# Reading an antibody interface, swap by swap

An aspartate sits on a loop just past a helix, offering its negative charge to any approaching antibody. It belongs to our target, a DRTGG domain-containing protein from Erysipelotrichaceae, and nearby helices add a greasy patch of leucine and methionine.

Target sequence: MKLKQLLQLIDGTALTPYDENQEFNYVFASDLMSDVLALVQKDSDQTVLVTGLCNAQSLRTADMLDIGTVLYVRDKHVSDEDLQLAESMGLTLLATRCTMYETCGLLYGHGLKPVEKA

Starting antibody Fv, heavy and light chains: VH: EVQLVESGGGLVQPGGSLRLSCAASGFKTKGQSMNWVRQAPGKGLEWVSYISRYGKRIYYADSVKGRFTISRDNAKNSLYLQMNSLRAEDTAVYYCARFQIGLIGNFLYRAIEYWGQGTLVTVSS VL: DIVMTQSPLSLPVTPGEPASISCRSSQSLYLEDGYYSLDWYLQKPGQSPQLLIYLASERASGVPDRFSGSGSGTDFTLKISRVEAEDVGVYYCMQDLKRVTFGQGTRLEIK

This is the structural model for those sequences.
Amino acid sequence: MKLKQLLQLIDGTALTPYDENQEFNYVFASDLMSDVLALVQKDSDQTVLVTGLCNAQSLRTADMLDIGTVLYVRDKHVSDEDLQLAESMGLTLLATRCTMYETCGLLYGHGLKPVEKA
Amino acid sequence: EVQLVESGGGLVQPGGSLRLSCAASGFKTKGQSMNWVRQAPGKGLEWVSYISRYGKRIYYADSVKGRFTISRDNAKNSLYLQMNSLRAEDTAVYYCARFQIGLIGNFLYRAIEYWGQGTLVTVSS
Amino acid sequence: DIVMTQSPLSLPVTPGEPASISCRSSQSLYLEDGYYSLDWYLQKPGQSPQLLIYLASERASGVPDRFSGSGSGTDFTLKISRVEAEDVGVYYCMQDLKRVTFGQGTRLEIK
Repeated sequence: MKLKQLLQLIDGTALTPYDENQEFNYVFASDLMSDVLALVQKDSDQTVLVTGLCNAQSLRTADMLDIGTVLYVRDKHVSDEDLQLAESMGLTLLATRCTMYETCGLLYGHGLKPVEKA
Repeated sequence: EVQLVESGGGLVQPGGSLRLSCAASGFKTKGQSMNWVRQAPGKGLEWVSYISRYGKRIYYADSVKGRFTISRDNAKNSLYLQMNSLRAEDTAVYYCARFQIGLIGNFLYRAIEYWGQGTLVTVSS
Repeated sequence: DIVMTQSPLSLPVTPGEPASISCRSSQSLYLEDGYYSLDWYLQKPGQSPQLLIYLASERASGVPDRFSGSGSGTDFTLKISRVEAEDVGVYYCMQDLKRVTFGQGTRLEIK
């Protein structure tokens, strides 16, 4: 799924510069960064991290694990400091007003897969 | 036993090129983010470059940007630094340094826990 | 870049006495949940750096409890409660909030 299609599907916005032709095959959704560490073991560059944890911790987790794209649910406000941090890390940061369940349902229903277990 | 071993240092003329290697062994987890850190003789530590776990995020110190290229080969557990257009101020011991990710509750952190022995690069006429 | 400033740059100490090293950053090193991106390293003579303290106050594995770190915001301190001969070397603070930068180093010597 291309980023442009993903944004249209979830009625989302890009908060950072983005490549509309970036492709994704996987989603991992969690507010627990310990689970992201434990379960996102490969293909992190094709994975969208879906989270309600809107702070520097989720950005640092994505950066540390080579997850290129973070999607915040429930229309979370991202501070200017966190936007600058995401840009300095080369992360693509997206937002949607959809809830976690709605977001995951839309993405799964249109072909994005759960991360493969290690 | 975990080890990082640098190689490829030596004497080179200004404007020359050199390629450093770092071999990693003994780590239980594959593919952690890696750094090159250098130390000029009698001077402090200076970060040079970073490469992420899968090589998708790469950063350079401004002093080396455009001249140095970091790369990795995870199948060989190896890290590389290609140094071009070398200058006298690039003279230093070059360390390969590996981040370790840790966890406190739901808070992920990283620290440079593993360092190689270093390899000396001398840039002199 | 975040500038890291250490003081003193040279620290002669009598064995058994305490030692204190200061590190100041040009901006706050706050990460989240009360944690700060401030690590301390020791480089013993002829050796590679070794991690002593991470997250400002957490001792690395195998580091003796005579080493402690403290501080917040922009001001951080490494303390050695009783200096031993094996503690000789150069101490560096480091931040990883943004692109890694090190302090200039503090040379600890036995006088």

Nothing here is measured: the structures are predicted, and each effect on binding is a computed judgment of the modelled interface.

Numbering runs sequentially along each chain, which makes that aspartate Asp66. Antibody residues are labelled heavy-chain or light-chain; all others are the target's. A script picks the swaps, and each variant is built on the baseline, the best design so far.

1. What does light-chain leucine 97 to isoleucine do? The leucine only grazes target Arg60 and Leu85. Result: the score is essentially unchanged, and the baseline stays. Isoleucine still brushes Arg60, so branching probably matters little at this fringe position.

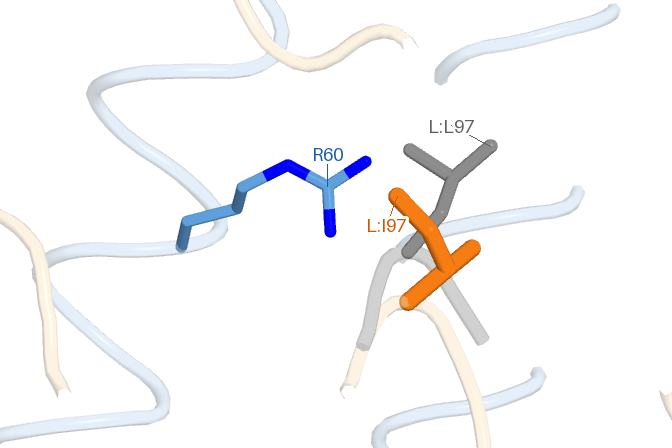
Light-chain leucine 97 to isoleucine near Arg60, with the old side chain gray, the new one orange and target residues blue. Here and below, any dashes link polar atoms that lie close in one sampled model; the description keeps to bonds found in a majority of the models.

2. What about heavy-chain glycine 31 to aspartate, glycine 102 to arginine and leucine 103 to serine? Neither glycine has a steady contact, while the leucine rests on target Ser34. Result: predicted affinity rises, and all three swaps enter the baseline. Heavy-chain Asp31 stays clear of the target, Arg102 skims Leu37 and Ser103 skims Ser34, while heavy-chain Arg110 loses its salt bridge to Asp63. These contacts do not explain the gain.

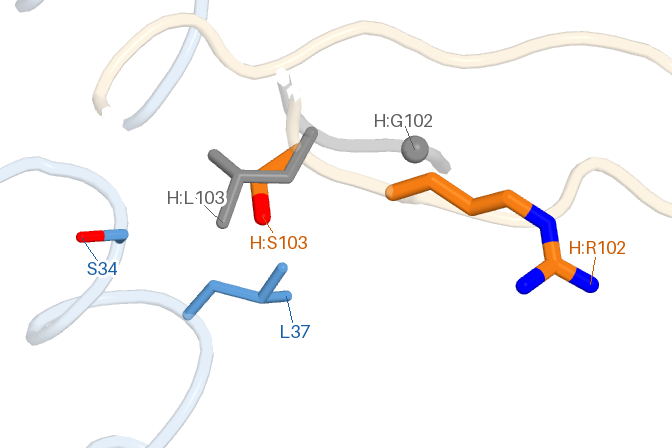
Heavy-chain leucine 103 to serine and glycine 102 to arginine, with target Ser34 and Leu37.

3. How does heavy-chain tyrosine 109 to phenylalanine fare? The tyrosine lightly touches target Met64. Result: the modelled interface holds level, so the baseline stands. Phenylalanine keeps that touch, suggesting the hydroxyl is dispensable, although heavy-chain Asn106 drops its hydrogen bond to the target's Asp31 backbone.

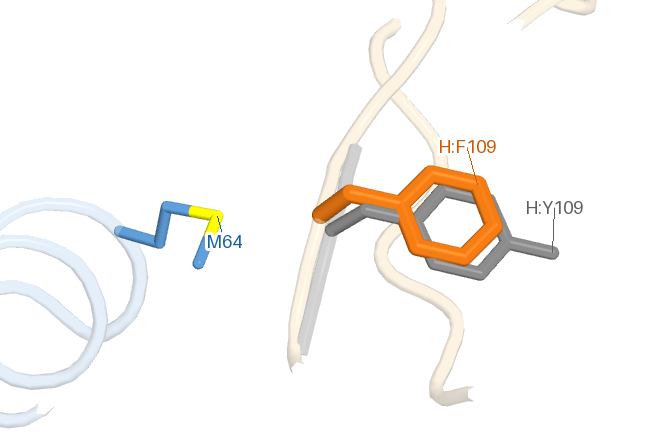
Heavy-chain tyrosine 109 to phenylalanine, beside target Met64.

4. What follows from heavy-chain tyrosine 59 to threonine, asparagine 106 to lysine and phenylalanine 107 to serine? The tyrosine hydrogen-bonds to the target's Met89 backbone, the asparagine to the backbones of Asp31, Met33 and Ser34, and the phenylalanine grazes Gln57. Result: this variant is inferior by the score. Those hydrogen bonds disappear, while the serine still grazes Gln57. Lysine is long and can only donate hydrogen bonds, so it probably cannot replace a compact amide, though the threonine may also cost something.

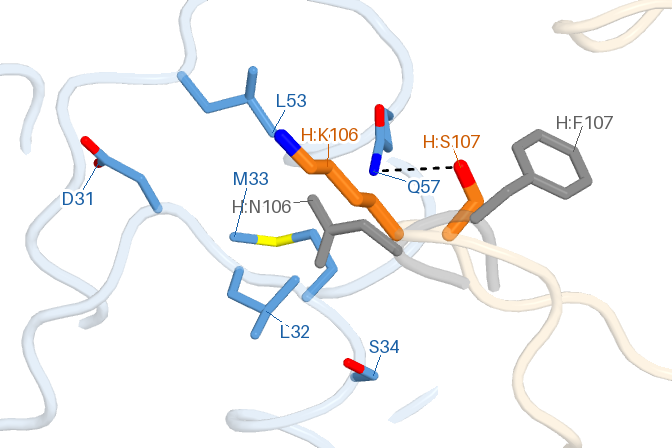
Heavy-chain asparagine 106 to lysine and phenylalanine 107 to serine, with target Asp31 through Ser34 and Gln57.

5. What happens with heavy-chain arginine 102 to methionine and leucine 108 to lysine, plus light-chain leucine 31 to glutamate? The arginine brushes target Leu37, the heavy-chain leucine nestles against Met33, Ser34, Leu37 and Thr61, and the light-chain leucine lies on Arg60. Result: predicted affinity falls sharply. The glutamate forms a salt bridge with Arg60, but the methionine finds no steady partner and the lysine loses Met33 and Thr61. A charge in that greasy patch is a plausible cause.

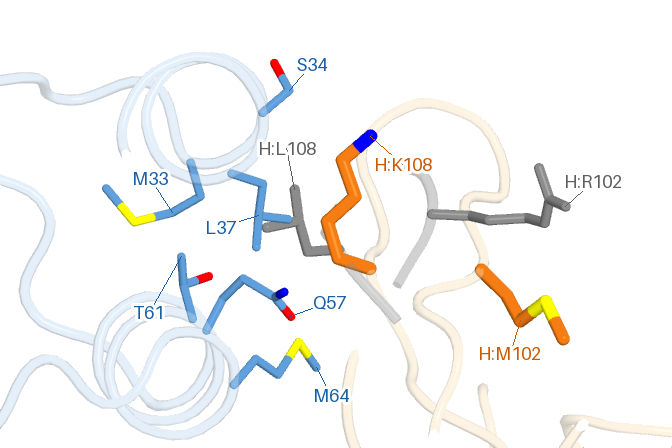
Heavy-chain leucine 108 to lysine and arginine 102 to methionine, with target Met33, Ser34, Leu37 and Thr61.

6. Where do heavy-chain asparagine 106 to serine, leucine 108 to methionine and tyrosine 109 to phenylalanine lead? The asparagine bonds to the target backbone around Met33, the leucine sits between Met33, Leu37 and Thr61, and the tyrosine skims Met64. Result: the modelled interface deteriorates. Serine keeps only a main-chain hydrogen bond to Gln57, and methionine shifts from Met33 and Ser34 toward Met64. Since the phenylalanine was neutral alone, the other two swaps are likelier causes.

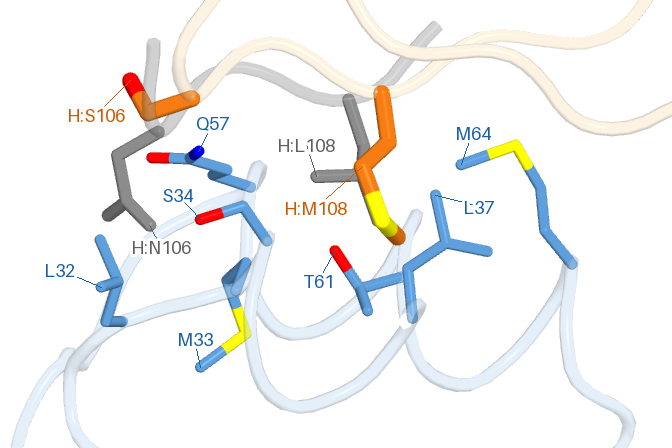
Heavy-chain leucine 108 to methionine and asparagine 106 to serine, with target Met33, Leu37, Gln57, Thr61 and Met64.

7. How about heavy-chain glycine 55 to arginine and isoleucine 101 to serine, with light-chain leucine 31 to glutamate? The glycine grazes target Asp66, the isoleucine presses on Leu37 and Met64, and the leucine meets Arg60. Result: by the score, the variant is far inferior. The arginine only brushes Asp66, and serine hardly reaches the isoleucine's partners. Lost hydrophobic packing may be responsible; the glutamate's salt bridge to Arg60 again brings no rescue.

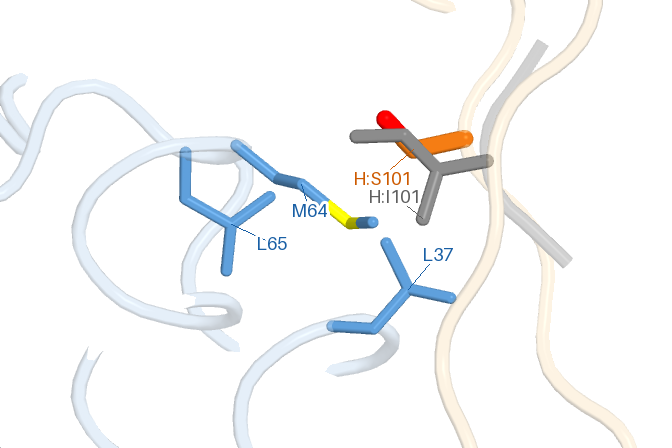
Heavy-chain isoleucine 101 to serine, with target Leu37, Met64 and Leu65.

8. What comes of heavy-chain arginine 53 to glutamate, tyrosine 54 to proline and leucine 108 to glutamine? The arginine leans on target Leu65, and the leucine occupies the greasy patch. The tyrosine spans Lys42 to Asp45 and hydrogen-bonds to Asp66 through its main chain. Result: predicted affinity drops steeply. The complex cannot be placed reliably, so there are no new contacts to read. Acid near acid, a rigid proline and a polar group in the patch could each contribute.

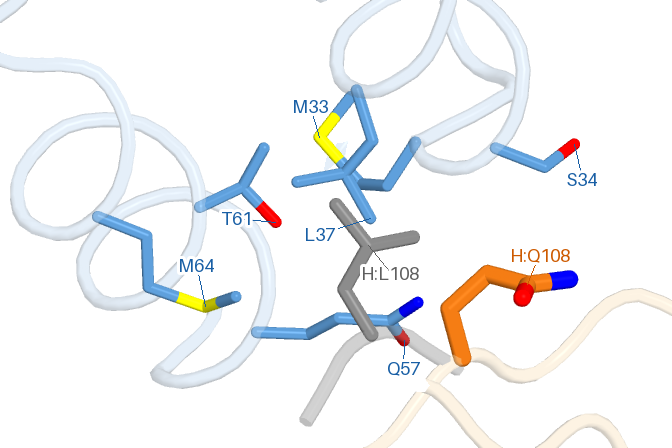
Heavy-chain leucine 108 to glutamine, with target Met33, Leu37, Thr61 and Met64.

9. And heavy-chain tyrosine 54 to proline and leucine 108 to tyrosine, with light-chain tyrosine 30 to phenylalanine? The first holds target Asp66 and the Lys42 to Asp45 loop, the second fills the patch, and the third has no steady contact. Result: the modelled interface deteriorates badly. Proline, which lacks a backbone NH, loses the Asp66 hydrogen bond and leaves that loop. The new tyrosine loses Met33 and Thr61, perhaps through bulk, while the phenylalanine just reaches Ala56.

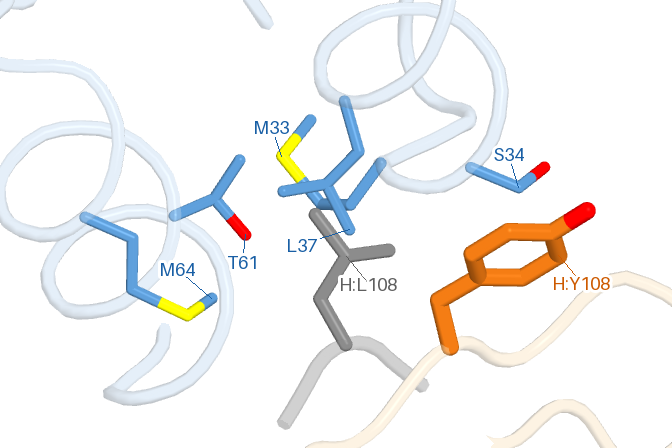
Heavy-chain leucine 108 to tyrosine, with target Met33, Ser34, Leu37 and Thr61.

10. What does heavy-chain lysine 56 to arginine change? The lysine lies against target Asp45 and Asp66. Result: the variant is superior by the score and becomes the baseline. The arginine settles on Gly68, while heavy-chain Arg57 gives up its salt bridges to Asp63 and Asp66 and gains contacts with Ser88 and Met89. This lone swap earns the credit, perhaps because arginine's flat tip fits against glycine.

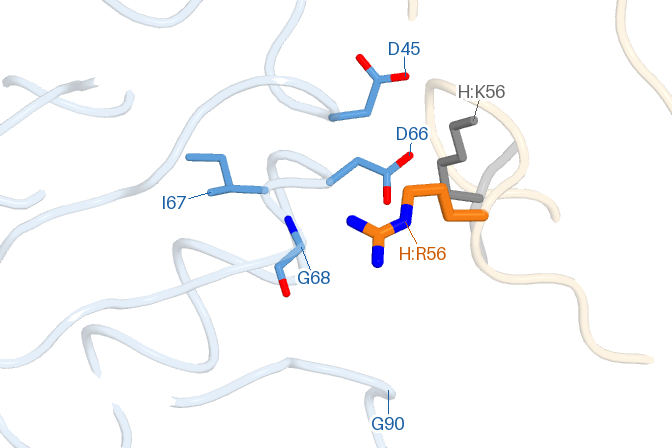
Heavy-chain lysine 56 to arginine, with target Asp45, Asp66 and Gly68.

11. What of heavy-chain glycine 55 to asparagine, arginine 57 to glutamate and leucine 108 to methionine? The glycine skims target Asp66, the arginine bonds to the Ser88 and Met89 backbones, and the leucine touches Met33, Leu37 and Thr61. Result: there is a large fall in predicted affinity. Asparagine and methionine keep their predecessors' contacts, but glutamate loses the hydrogen bonds and sits near Asp63. Charge repulsion is a reasonable suspect.

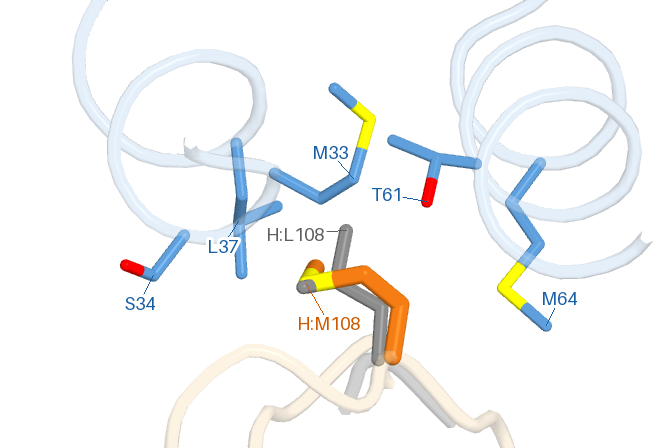
Heavy-chain leucine 108 to methionine, with target Met33, Leu37 and Thr61.

12. How do heavy-chain arginine 53 to glutamine, arginine 57 to serine and leucine 108 to valine play out? The first arginine rests on target Leu65 and Asp66, the second on Ser88 and Met89, and the leucine in the patch. Result: the modelled interface improves, and all three swaps carry forward. Glutamine hydrogen-bonds to Asp66 and the Met64 backbone, and valine adds Met64 to the leucine's contacts. Serine makes only glancing contact, possibly leaving room for heavy-chain Arg56, which now forms salt bridges with Asp63 and Asp66. The gain cannot be assigned to one swap.

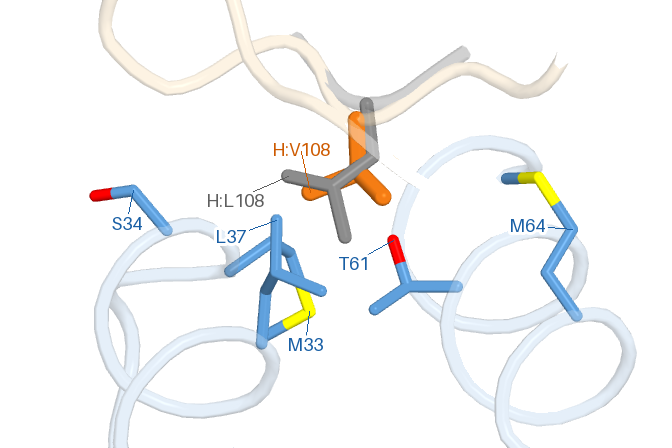
Heavy-chain leucine 108 to valine, with target Met33, Leu37, Thr61 and Met64.

13. What about heavy-chain tyrosine 59 to leucine and tyrosine 109 to arginine, plus light-chain leucine 31 to glutamate? The tyrosines graze the target, at Ser88 and Met89 and at Met64 respectively, while the leucine lies on Arg60. Result: the variant is markedly inferior by the score. The new leucine has no steady contact, the arginine brushes Met64, and glutamate barely reaches Arg60. Heavy-chain Gln53 and Val108 also lose contacts, hinting at a wider loosening.

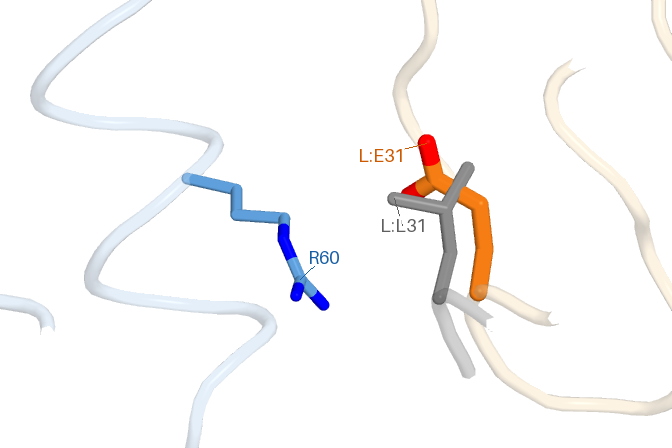
Light-chain leucine 31 to glutamate, beside target Arg60.

14. What happens with heavy-chain tyrosine 54 to serine, glycine 55 to serine and asparagine 106 to aspartate? The tyrosine touches target Asp43, Asp45 and Asp66, the glycine skims Asp66, and the asparagine bonds to the Met33 and Ser34 backbones. Result: predicted affinity is about the same, so the baseline remains. Heavy-chain Ser54 keeps the main-chain bond to Asp66 and adds a side-chain one, while heavy-chain Ser55 makes no steady contact. Aspartate preserves the asparagine's bonds, probably because the two share a shape.

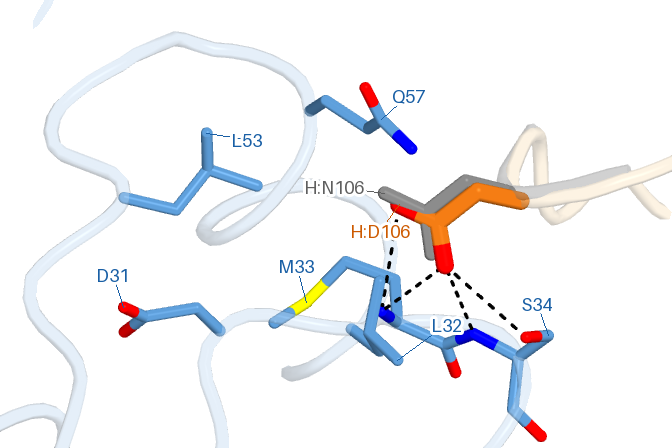
Heavy-chain asparagine 106 to aspartate, with target Leu32, Met33, Ser34 and Gln57.

15. What do heavy-chain arginine 56 to alanine, serine 57 to glycine and phenylalanine 107 to tyrosine do? The arginine pairs with target Asp63 and Asp66 and bonds to the Met89 and Gly90 backbones. The serine grazes Asp63, Asp66 and Met89, and the phenylalanine Gln57. Result: the modelled interface deteriorates. Tyrosine sits more firmly on Gln57, but glycine loses contact and alanine merely brushes Asp66. Losing the arginine's network is the likeliest reason.

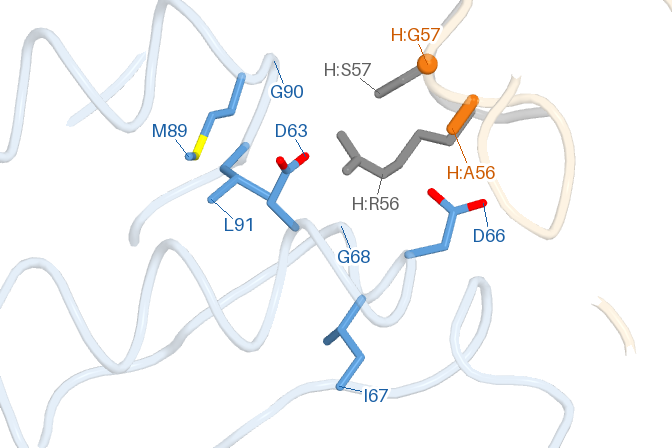
Heavy-chain arginine 56 to alanine and serine 57 to glycine, with target Asp63, Asp66, Met89 and Gly90.

## What this target wants

The best design is variant 12, far superior to the start by the score and with a confidently predicted interface. It carries heavy-chain Asp31, Gln53, Arg56, Ser57, Arg102, Ser103 and Val108.

Final sequences: VH: EVQLVESGGGLVQPGGSLRLSCAASGFKTKDQSMNWVRQAPGKGLEWVSYISQYGRSIYYADSVKGRFTISRDNAKNSLYLQMNSLRAEDTAVYYCARFQIRSIGNFVYRAIEYWGQGTLVTVSS VL: DIVMTQSPLSLPVTPGEPASISCRSSQSLYLEDGYYSLDWYLQKPGQSPQLLIYLASERASGVPDRFSGSGSGTDFTLKISRVEAEDVGVYYCMQDLKRVTFGQGTRLEIK

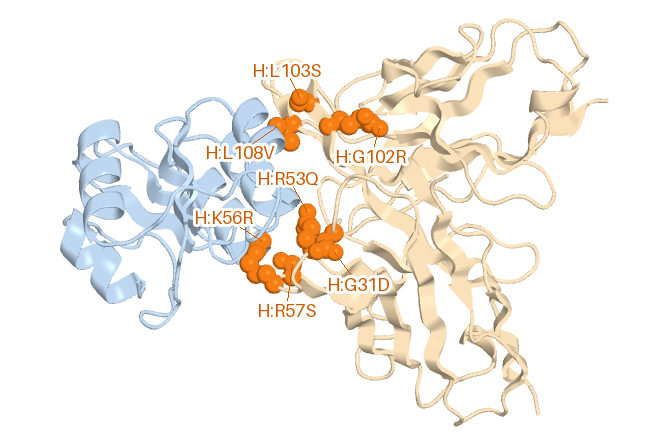
The final complex, with the target pale blue, the binder pale orange and side chains that differ from the start as orange spheres.

Around target Asp63 and Asp66, the predictions favor arginine at heavy-chain 56, supported by hydrogen bonds from heavy-chain Ser52, Gln53 and the main chain of position 54, where tyrosine or serine can serve. Against Met33, Leu37, Thr61 and Met64, they favor branched hydrophobic residues: heavy-chain Ile101, and valine or leucine at heavy-chain 108. The backbone at Met33 and Ser34 suits asparagine or aspartate at heavy-chain 106, and Arg60 suits light-chain Leu31.

The predictions discourage heavy-chain proline at 54, glutamate at 53 or 57, serine at 101, lysine or serine at 106, and charged, polar or aromatic residues at 108. Every variant with light-chain Glu31 also scores far lower, even when it forms a salt bridge. All these swaps come in combinations, so their individual blame remains an inference.